# Designing a minibinder against an archaeal RNA methyltransferase

Our target was the archaeal ribosomal RNA small subunit methyltransferase F, or possibly one domain of it. The site combined an exposed, polar stretch of backbone with a neighboring patch of leucines and isoleucines.

The target sequence: MKPLTSTDKKKIIEQLNKQFGITQIPQLIIQFGKEKLRLYSGNLSKEELYYLDNEIRIENIGLYFAKWENDGIRLTLDGVQLFRNQITKNILELDEKQANDWLKGNDLDIKTDYGWKILKYKNEFIGCGKSTGERITNFMPKERRVKS

The starting binder, 93 residues long: NLDAMLRITRSQLVLFDIPVPADLEEILADIPDPNRISLRYDPKTKILRVDFYVGPHREGDDPDPRGDLPVGTVEIDADGNATVTLHPEALNQ

A model of the two together, with the target as the first chain:
């Protein structure tokens, strides 16, 4: 368990601002493993979390909201929902067929500029994907997918 | 360990806006001497699952709980109702 420093947190916010327009993350960011980022907003301070982790090892705590990738940060569905009111960039509007395909876990055949995208159907953000220029890759985990 | 178990579990209940079960301390006291804790929230069911383990932490980037049997599991629903499952066989791992 690694609660991030103010410097590391600033780097994450700067990247998410560049990608999606996110400006504020008031919660403590905790890194688990090499790439997974969790948000913690409970009563415990960073110092208390370190103490408690030494008493009983904390292998999972907080909300999994993001993952470092080679070329940026991918938001989880929970991360997209949490930051929905701050997301202003790289939004891709879907029609009903595309949204249904997306929610089933399928990649989408959409031509758009390269990079990380937030998927939107009507008034709802429904995930984060990566455009290759001709496709949007779907990272939705199996347990979050709509049954066909 | 009980104080740590309580403080960690309560912090997650506050995070997900779940009422603290009145019997939470009594429930956690029945769990046999864990040294590892994992907390997962399922936003679909709105259940906080807290798994307690015994035994050594394995080095690496992929630590249990993925393979170990928890010595105890507490599931707390959105109304603050707690369900406890104990696996005393996990003490023999």
């Amino acid at each position: 368990m690694k609660p991030l420093t103010s410097t590391d947190k600033k780097k994450i916010i700067e990247q998410l601002n560049k990608q999606f327009g996110i400006t504020q993350i008031p919660q403590l960011i905790i890194q688990f493993g090499k790439e997974k980022l969790r948000l913690y907003s409970g009563n415990l301070s960073k110092e208390e979390l370190y103490y408690l982790d030494n008493e009983i090892r904390i292998e999972n705590i907080g909300l999994y909201f993001a993952k470092w990738e080679n070329d940026g940060i991918r938001l989880t569905l929970d991360g997209v929902q949490l930051f929905r009111n701050q997301i202003t960039k790289n939004i891709l509007e879907l029609d009903e067929k595309q949204a249904n395909d997306w929610l089933k876990g399928n990649d989408l055949d959409i031509k758009t500029d390269y990079g990380w995208k937030i998927l939107k159907y009507k008034n709802e953000f429904i995930g984060c994907g990566k455009s290759t220029g001709e496709r949007i890759t779907n990272f939705m985990p199996k347990e979050r997918r709509v049954k066909s | 360990n009980l104080d740590a178990m309580l403080r960690i579990t309560r912090s997650q209940l506050v995070l997900f806006d779940i009422p603290v079960p009145a019997d939470l301390e009594e429930i956690l006291a029945d769990i046999p001497d864990p040294n590892r804790i994992s907390l997962r929230y399922d936003p679909k069911t709105k259940i906080l699952r807290v798994d307690f383990y015994v035994g050594p932490h394995r080095e690496g980037d992929d630590p249990d709980p993925r393979g170990d049997l928890p010595v105890g599991t507490v599931e707390i629903d959105a109304d603050g109702n707690a369900t406890v499952t104990l696996h005393p066989e996990a003490l023999n791992q």

Every structure and binding outcome here came from computation, and none was measured.

The binder's first helix laid Ile8 against target Leu52 and Ile58, while its first strand paired with the target backbone from Arg57 to Asn60. Each mutant carried one replacement and was compared with the reference, meaning the best design up to that point.

## 1. Methionine in place of Pro43

Binder Pro43 sat in a loop, without lasting target contact. When introduced into this binder, methionine was predicted to improve binding, and this mutant became the reference. Met43 rested against target Leu63 and Asp78, so its longer, flexible side chain probably covered surface that proline could not reach.

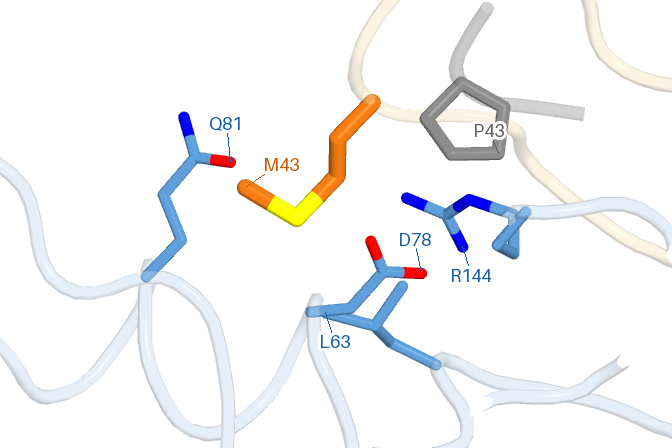
Methionine (orange) in place of Pro43 (gray), with target Leu63, Asp78, Gln81 and Arg144 in blue. Throughout, dashed lines are the polar contacts of just the one model drawn; a bond that most other predictions lack is treated as absent in the text.

## 2. Proline in place of Arg36

In the binder's first strand, Arg36 lay against target Arg57 and formed a salt bridge with target Glu59. Taken on its own, proline appeared to disfavor predicted binding strongly, and the reference stood. No reliable pose emerged. Proline lacks an amide hydrogen and restricts the backbone, so it may have distorted the pairing strand.

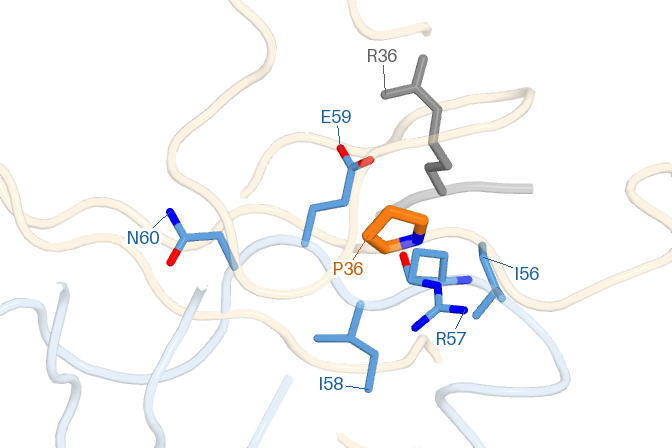
Proline in place of Arg36, overlaid on the earlier design's pose, with target Ile56 through Asn60.

## 3. Tyrosine in place of Ile37

Next along that strand, Ile37 touched target Ile56 and Ile58 and made backbone hydrogen bonds with target Arg57 and Glu59. With tyrosine in place, modelled binding was worse than for the reference, so isoleucine stayed. Tyr37 kept those bonds and added one to target Asn60, but traded target Ile58 for Ile61. The large ring probably fitted this hydrophobic patch less well.

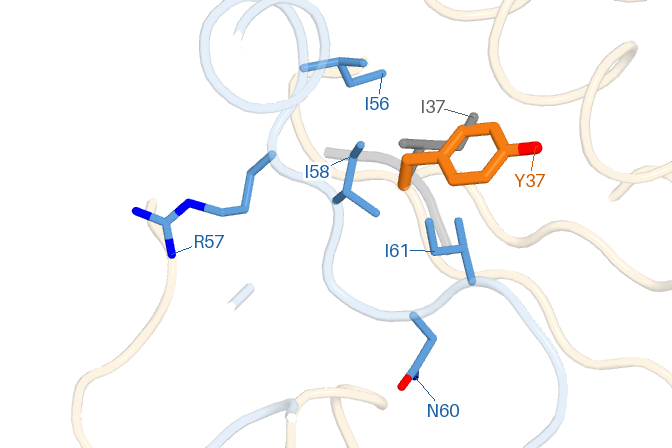
Tyrosine in place of Ile37, with target Ile56, Arg57, Ile58, Asn60 and Ile61.

## 4. Tryptophan in place of Arg36

Binder Arg36 still leaned on target Arg57 and Glu59. The computed verdict on tryptophan was much weaker binding, and it was dropped. Trp36 touched both residues without the salt bridge, and binder Ser38 gained contact with target Glu59. These contacts hardly explained so large a loss, though the rigid, bulky ring may have been difficult to accommodate.

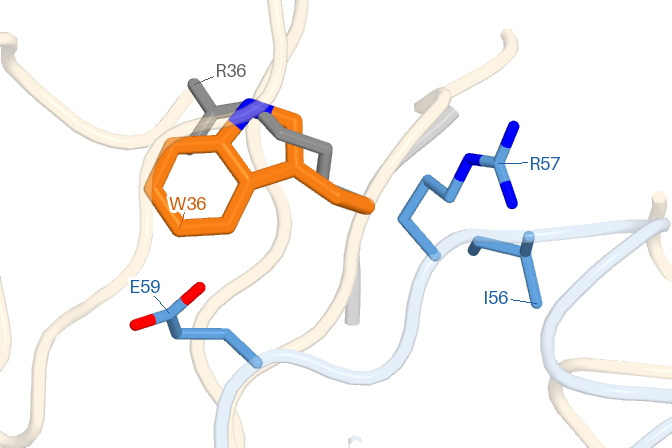
Tryptophan in place of Arg36, with target Ile56, Arg57 and Glu59.

## 5. Serine in place of Asn1

At the binder's amino terminus, Asn1 only grazed target Glu55. Predicted affinity for the serine mutant stayed about the same, as did our choice of reference. Serine grazed the same residue, suggesting that this chain end contributed little.

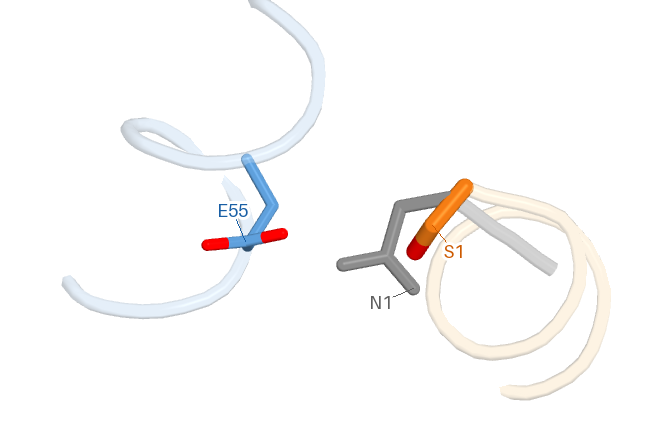
Serine in place of Asn1, with target Glu55.

## 6. Leucine in place of Pro63

Pro63, in a binder loop, rested on target Asn60. Introducing leucine had little effect on predicted binding, and proline was retained. Leu63 merely brushed target Lys36 instead, so the original contact seemed dispensable.

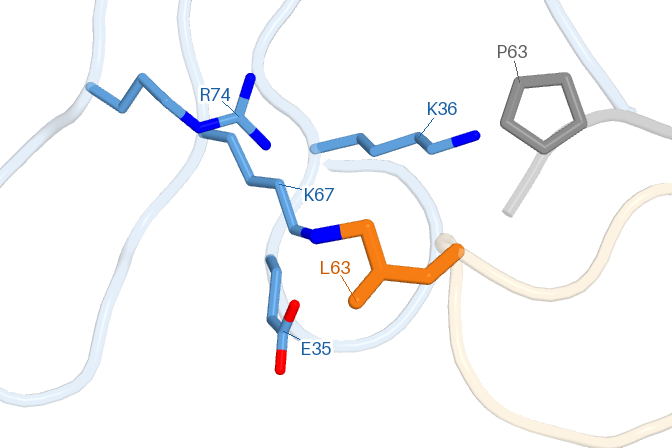
Leucine in place of Pro63, the old binder overlaid on the new pose, with target Glu35, Lys36, Lys67 and Arg74.

## 7. Asparagine in place of Arg36

Back on the binder strand, Arg36 contacted target Arg57 and paired its charge with target Glu59. By itself, asparagine appeared roughly neutral for computed binding and was not adopted. Asn36 touched only target Glu59, and binder Asp62 lost its salt bridge to target Lys36. Meanwhile, the binder's own Glu59 hydrogen-bonded to the backbone of target Met1 and Gly33, and binder Arg66 met target Glu59. Either these gains compensated, or the salt bridges mattered little.

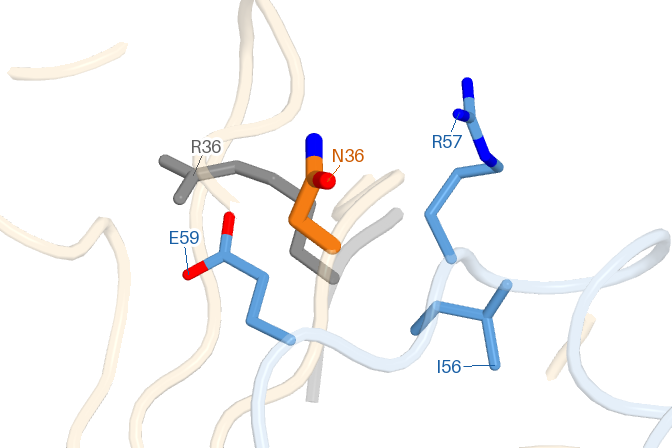
Asparagine in place of Arg36, with target Ile56, Arg57 and Glu59.

## 8. Glutamine in place of Asp62

From a binder loop, Asp62 formed a salt bridge with target Lys36. With glutamine in place, the target was predicted to be engaged about as well as by the reference, which we kept. Gln62 had no stable partner, but a new salt bridge between binder Asp42 and target Arg144 may have offset the loss.

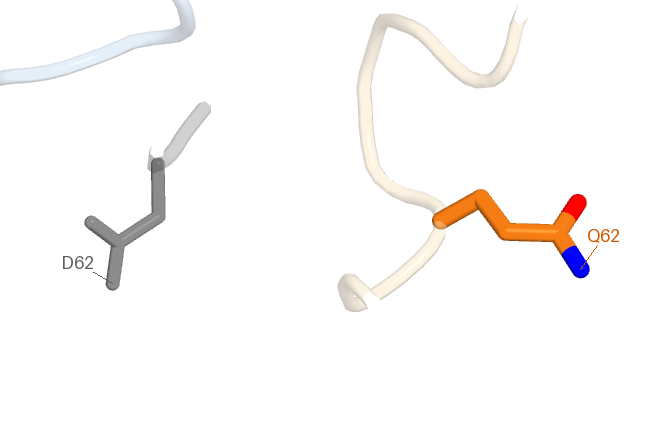
Glutamine in place of Asp62, the old binder overlaid on the new pose, with no target residue near enough to draw.

## 9. Aspartate in place of Arg40

Arg40, on the binder's first strand, scarcely reached target Asn60. The computed verdict on aspartate was improved binding, and it joined Met43 in the reference. Asp40 formed a salt bridge with target Arg38, so reversing the charge probably suited this positive neighbor. The backbones of binder Leu39 and Asp61 also gained hydrogen bonds, to target Arg38 and the backbone of target Lys34, respectively.

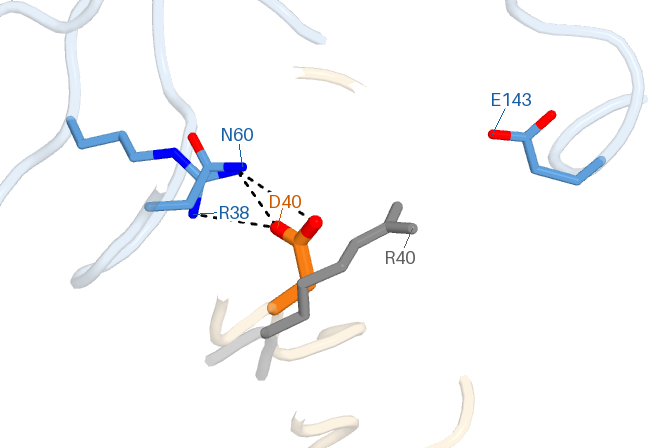
Aspartate in place of Arg40, with target Arg38, Asn60 and Glu143.

## 10. Leucine in place of Met5

In the binder's first helix, Met5 lightly touched target Ile56. Predicted affinity for the leucine mutant held about level, so methionine remained. Leu5 settled against Ile56 while binder Pro34 lost that contact, apparently an even exchange.

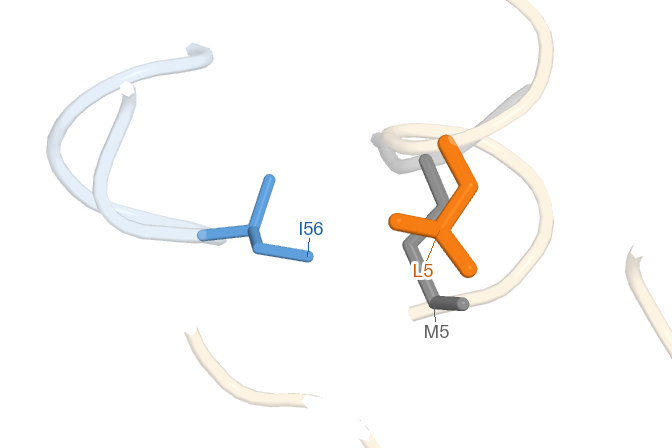
Leucine in place of Met5, with target Ile56.

## 11. Aspartate in place of Ser38

Ser38, in the binder's pairing strand, hydrogen-bonded to target Asn60. Once introduced, aspartate made little difference to expected binding and was not carried forward. It preserved the bond and lay against target Glu59 and Asn60. The neighboring negative charge may have cancelled any benefit from that packing.

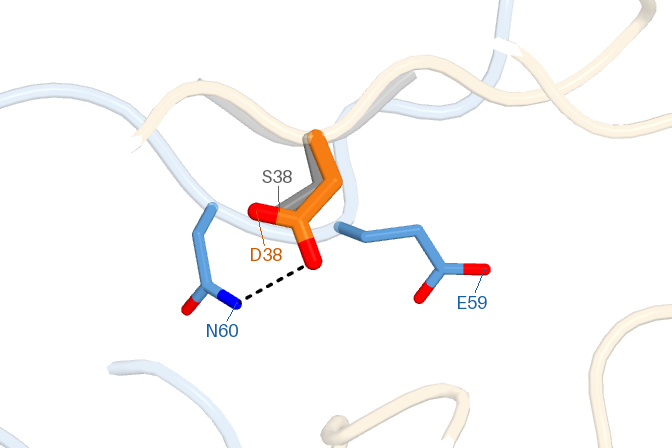
Aspartate in place of Ser38, with target Glu59 and Asn60.

## 12. Glutamine in place of Leu15

Leu15, on the binder's first helix, sat against target Ser41 and Gly42. Taken alone, glutamine appeared to favor predicted binding strongly, and it entered the reference alongside Asp40 and Met43. Gln15 hydrogen-bonded to the backbone of target Leu39 and Ser41 and nestled against target Tyr40 and Ser41. Binder Ser11 and Val14 gained packing with target Tyr40 and Asn43, respectively. The amide likely satisfied backbone groups that leucine could only cover.

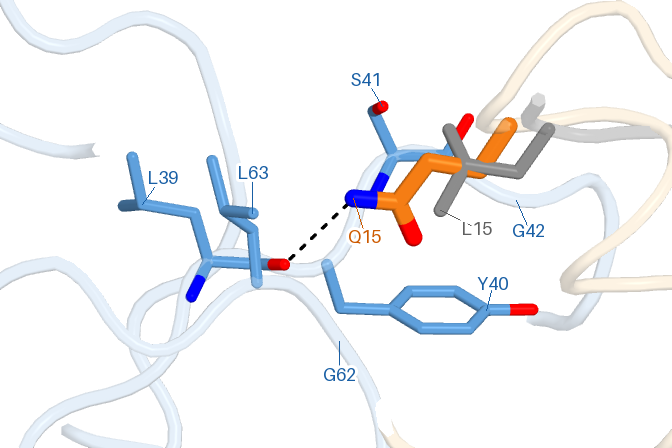
Glutamine in place of Leu15, with target Leu39 through Gly42, Gly62 and Leu63.

## 13. Aspartate in place of Arg58

Arg58, in a binder loop, just skimmed target Glu59. With aspartate there, modelled binding roughly matched the reference, which stood. Asp58 made no persistent contact, suggesting a position too peripheral for charge to matter much.

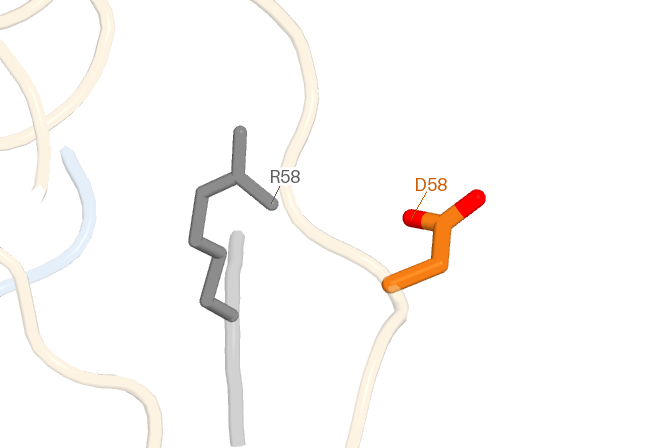
Aspartate in place of Arg58, the old binder overlaid on the new pose, with no target residue close enough to show.

## 14. Methionine in place of Arg36

Binder Arg36 retained its packing with target Arg57 and its salt bridge to target Glu59. The computed verdict on methionine was essentially steady binding, so arginine stayed. Met36 touched both residues, although its charge pairing was gone, as was that between binder Asp62 and target Lys36. A flexible, uncharged side chain apparently sufficed.

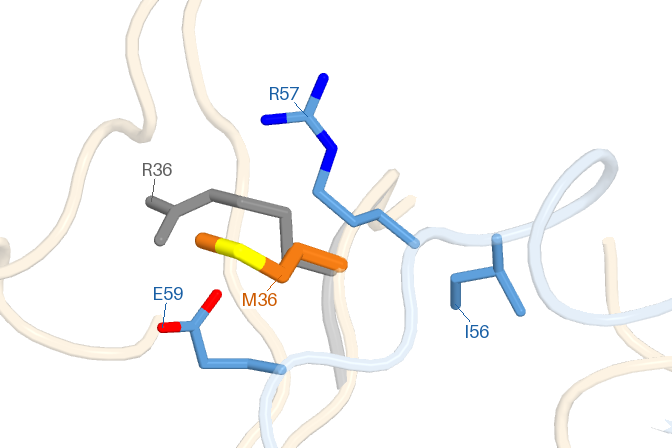
Methionine in place of Arg36, with target Ile56, Arg57 and Glu59.

## 15. Valine in place of Leu39

On the binder strand, Leu39 used its backbone to hydrogen-bond with target Arg38 and Asn60. Predicted affinity for the valine mutant barely moved, leaving the reference unchanged. Both bonds survived, presumably because neither needed the leucine side chain, and binder Ala4 gained contact with target Ile56.

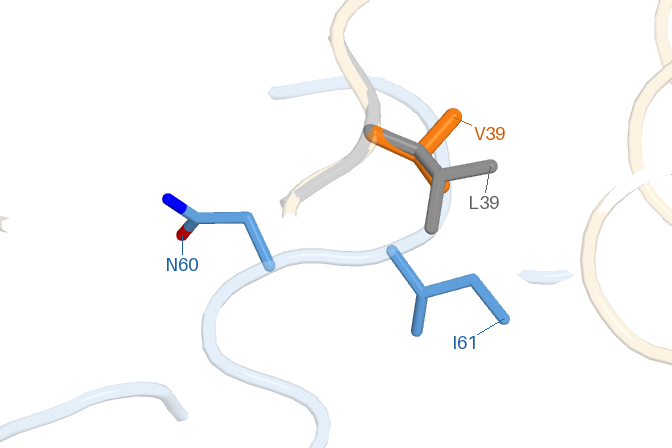
Valine in place of binder Leu39, with target Asn60 and Ile61.

## What this target wanted

The best design was mutant 12, combining Gln15, Asp40 and Met43. It had a confidently modelled interface and was predicted to bind far better than the start.

Its sequence: NLDAMLRITRSQLVQFDIPVPADLEEILADIPDPNRISLDYDMKTKILRVDFYVGPHREGDDPDPRGDLPVGTVEIDADGNATVTLHPEALNQ

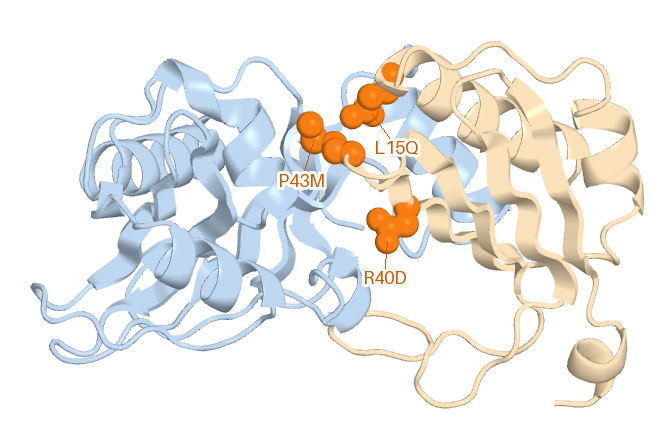
The final complex, with the target pale blue, the binder pale orange and the side chains that differ from the start as orange spheres.

So what did the predictions favor? On the binder's helix, they preferred glutamine at position 15, bonding to target backbone. Beside it, Arg7 paired with target Glu48, Ile8 supplied hydrophobic packing, and Ser11 and Gln12 made hydrogen bonds, though those positions were never varied.

Along the binder's strand, they favored intact backbone pairing, isoleucine over tyrosine at 37, and an acidic side chain at 40 facing target Arg38. Just beyond, they preferred a flexible hydrophobic residue at 43 reaching target Leu63. The replacements at binder positions 1, 5, 38, 39, 58, 62 and 63 mattered little. Position 36 accepted arginine, asparagine or methionine, but the predictions argued strongly against proline or bulky tryptophan there.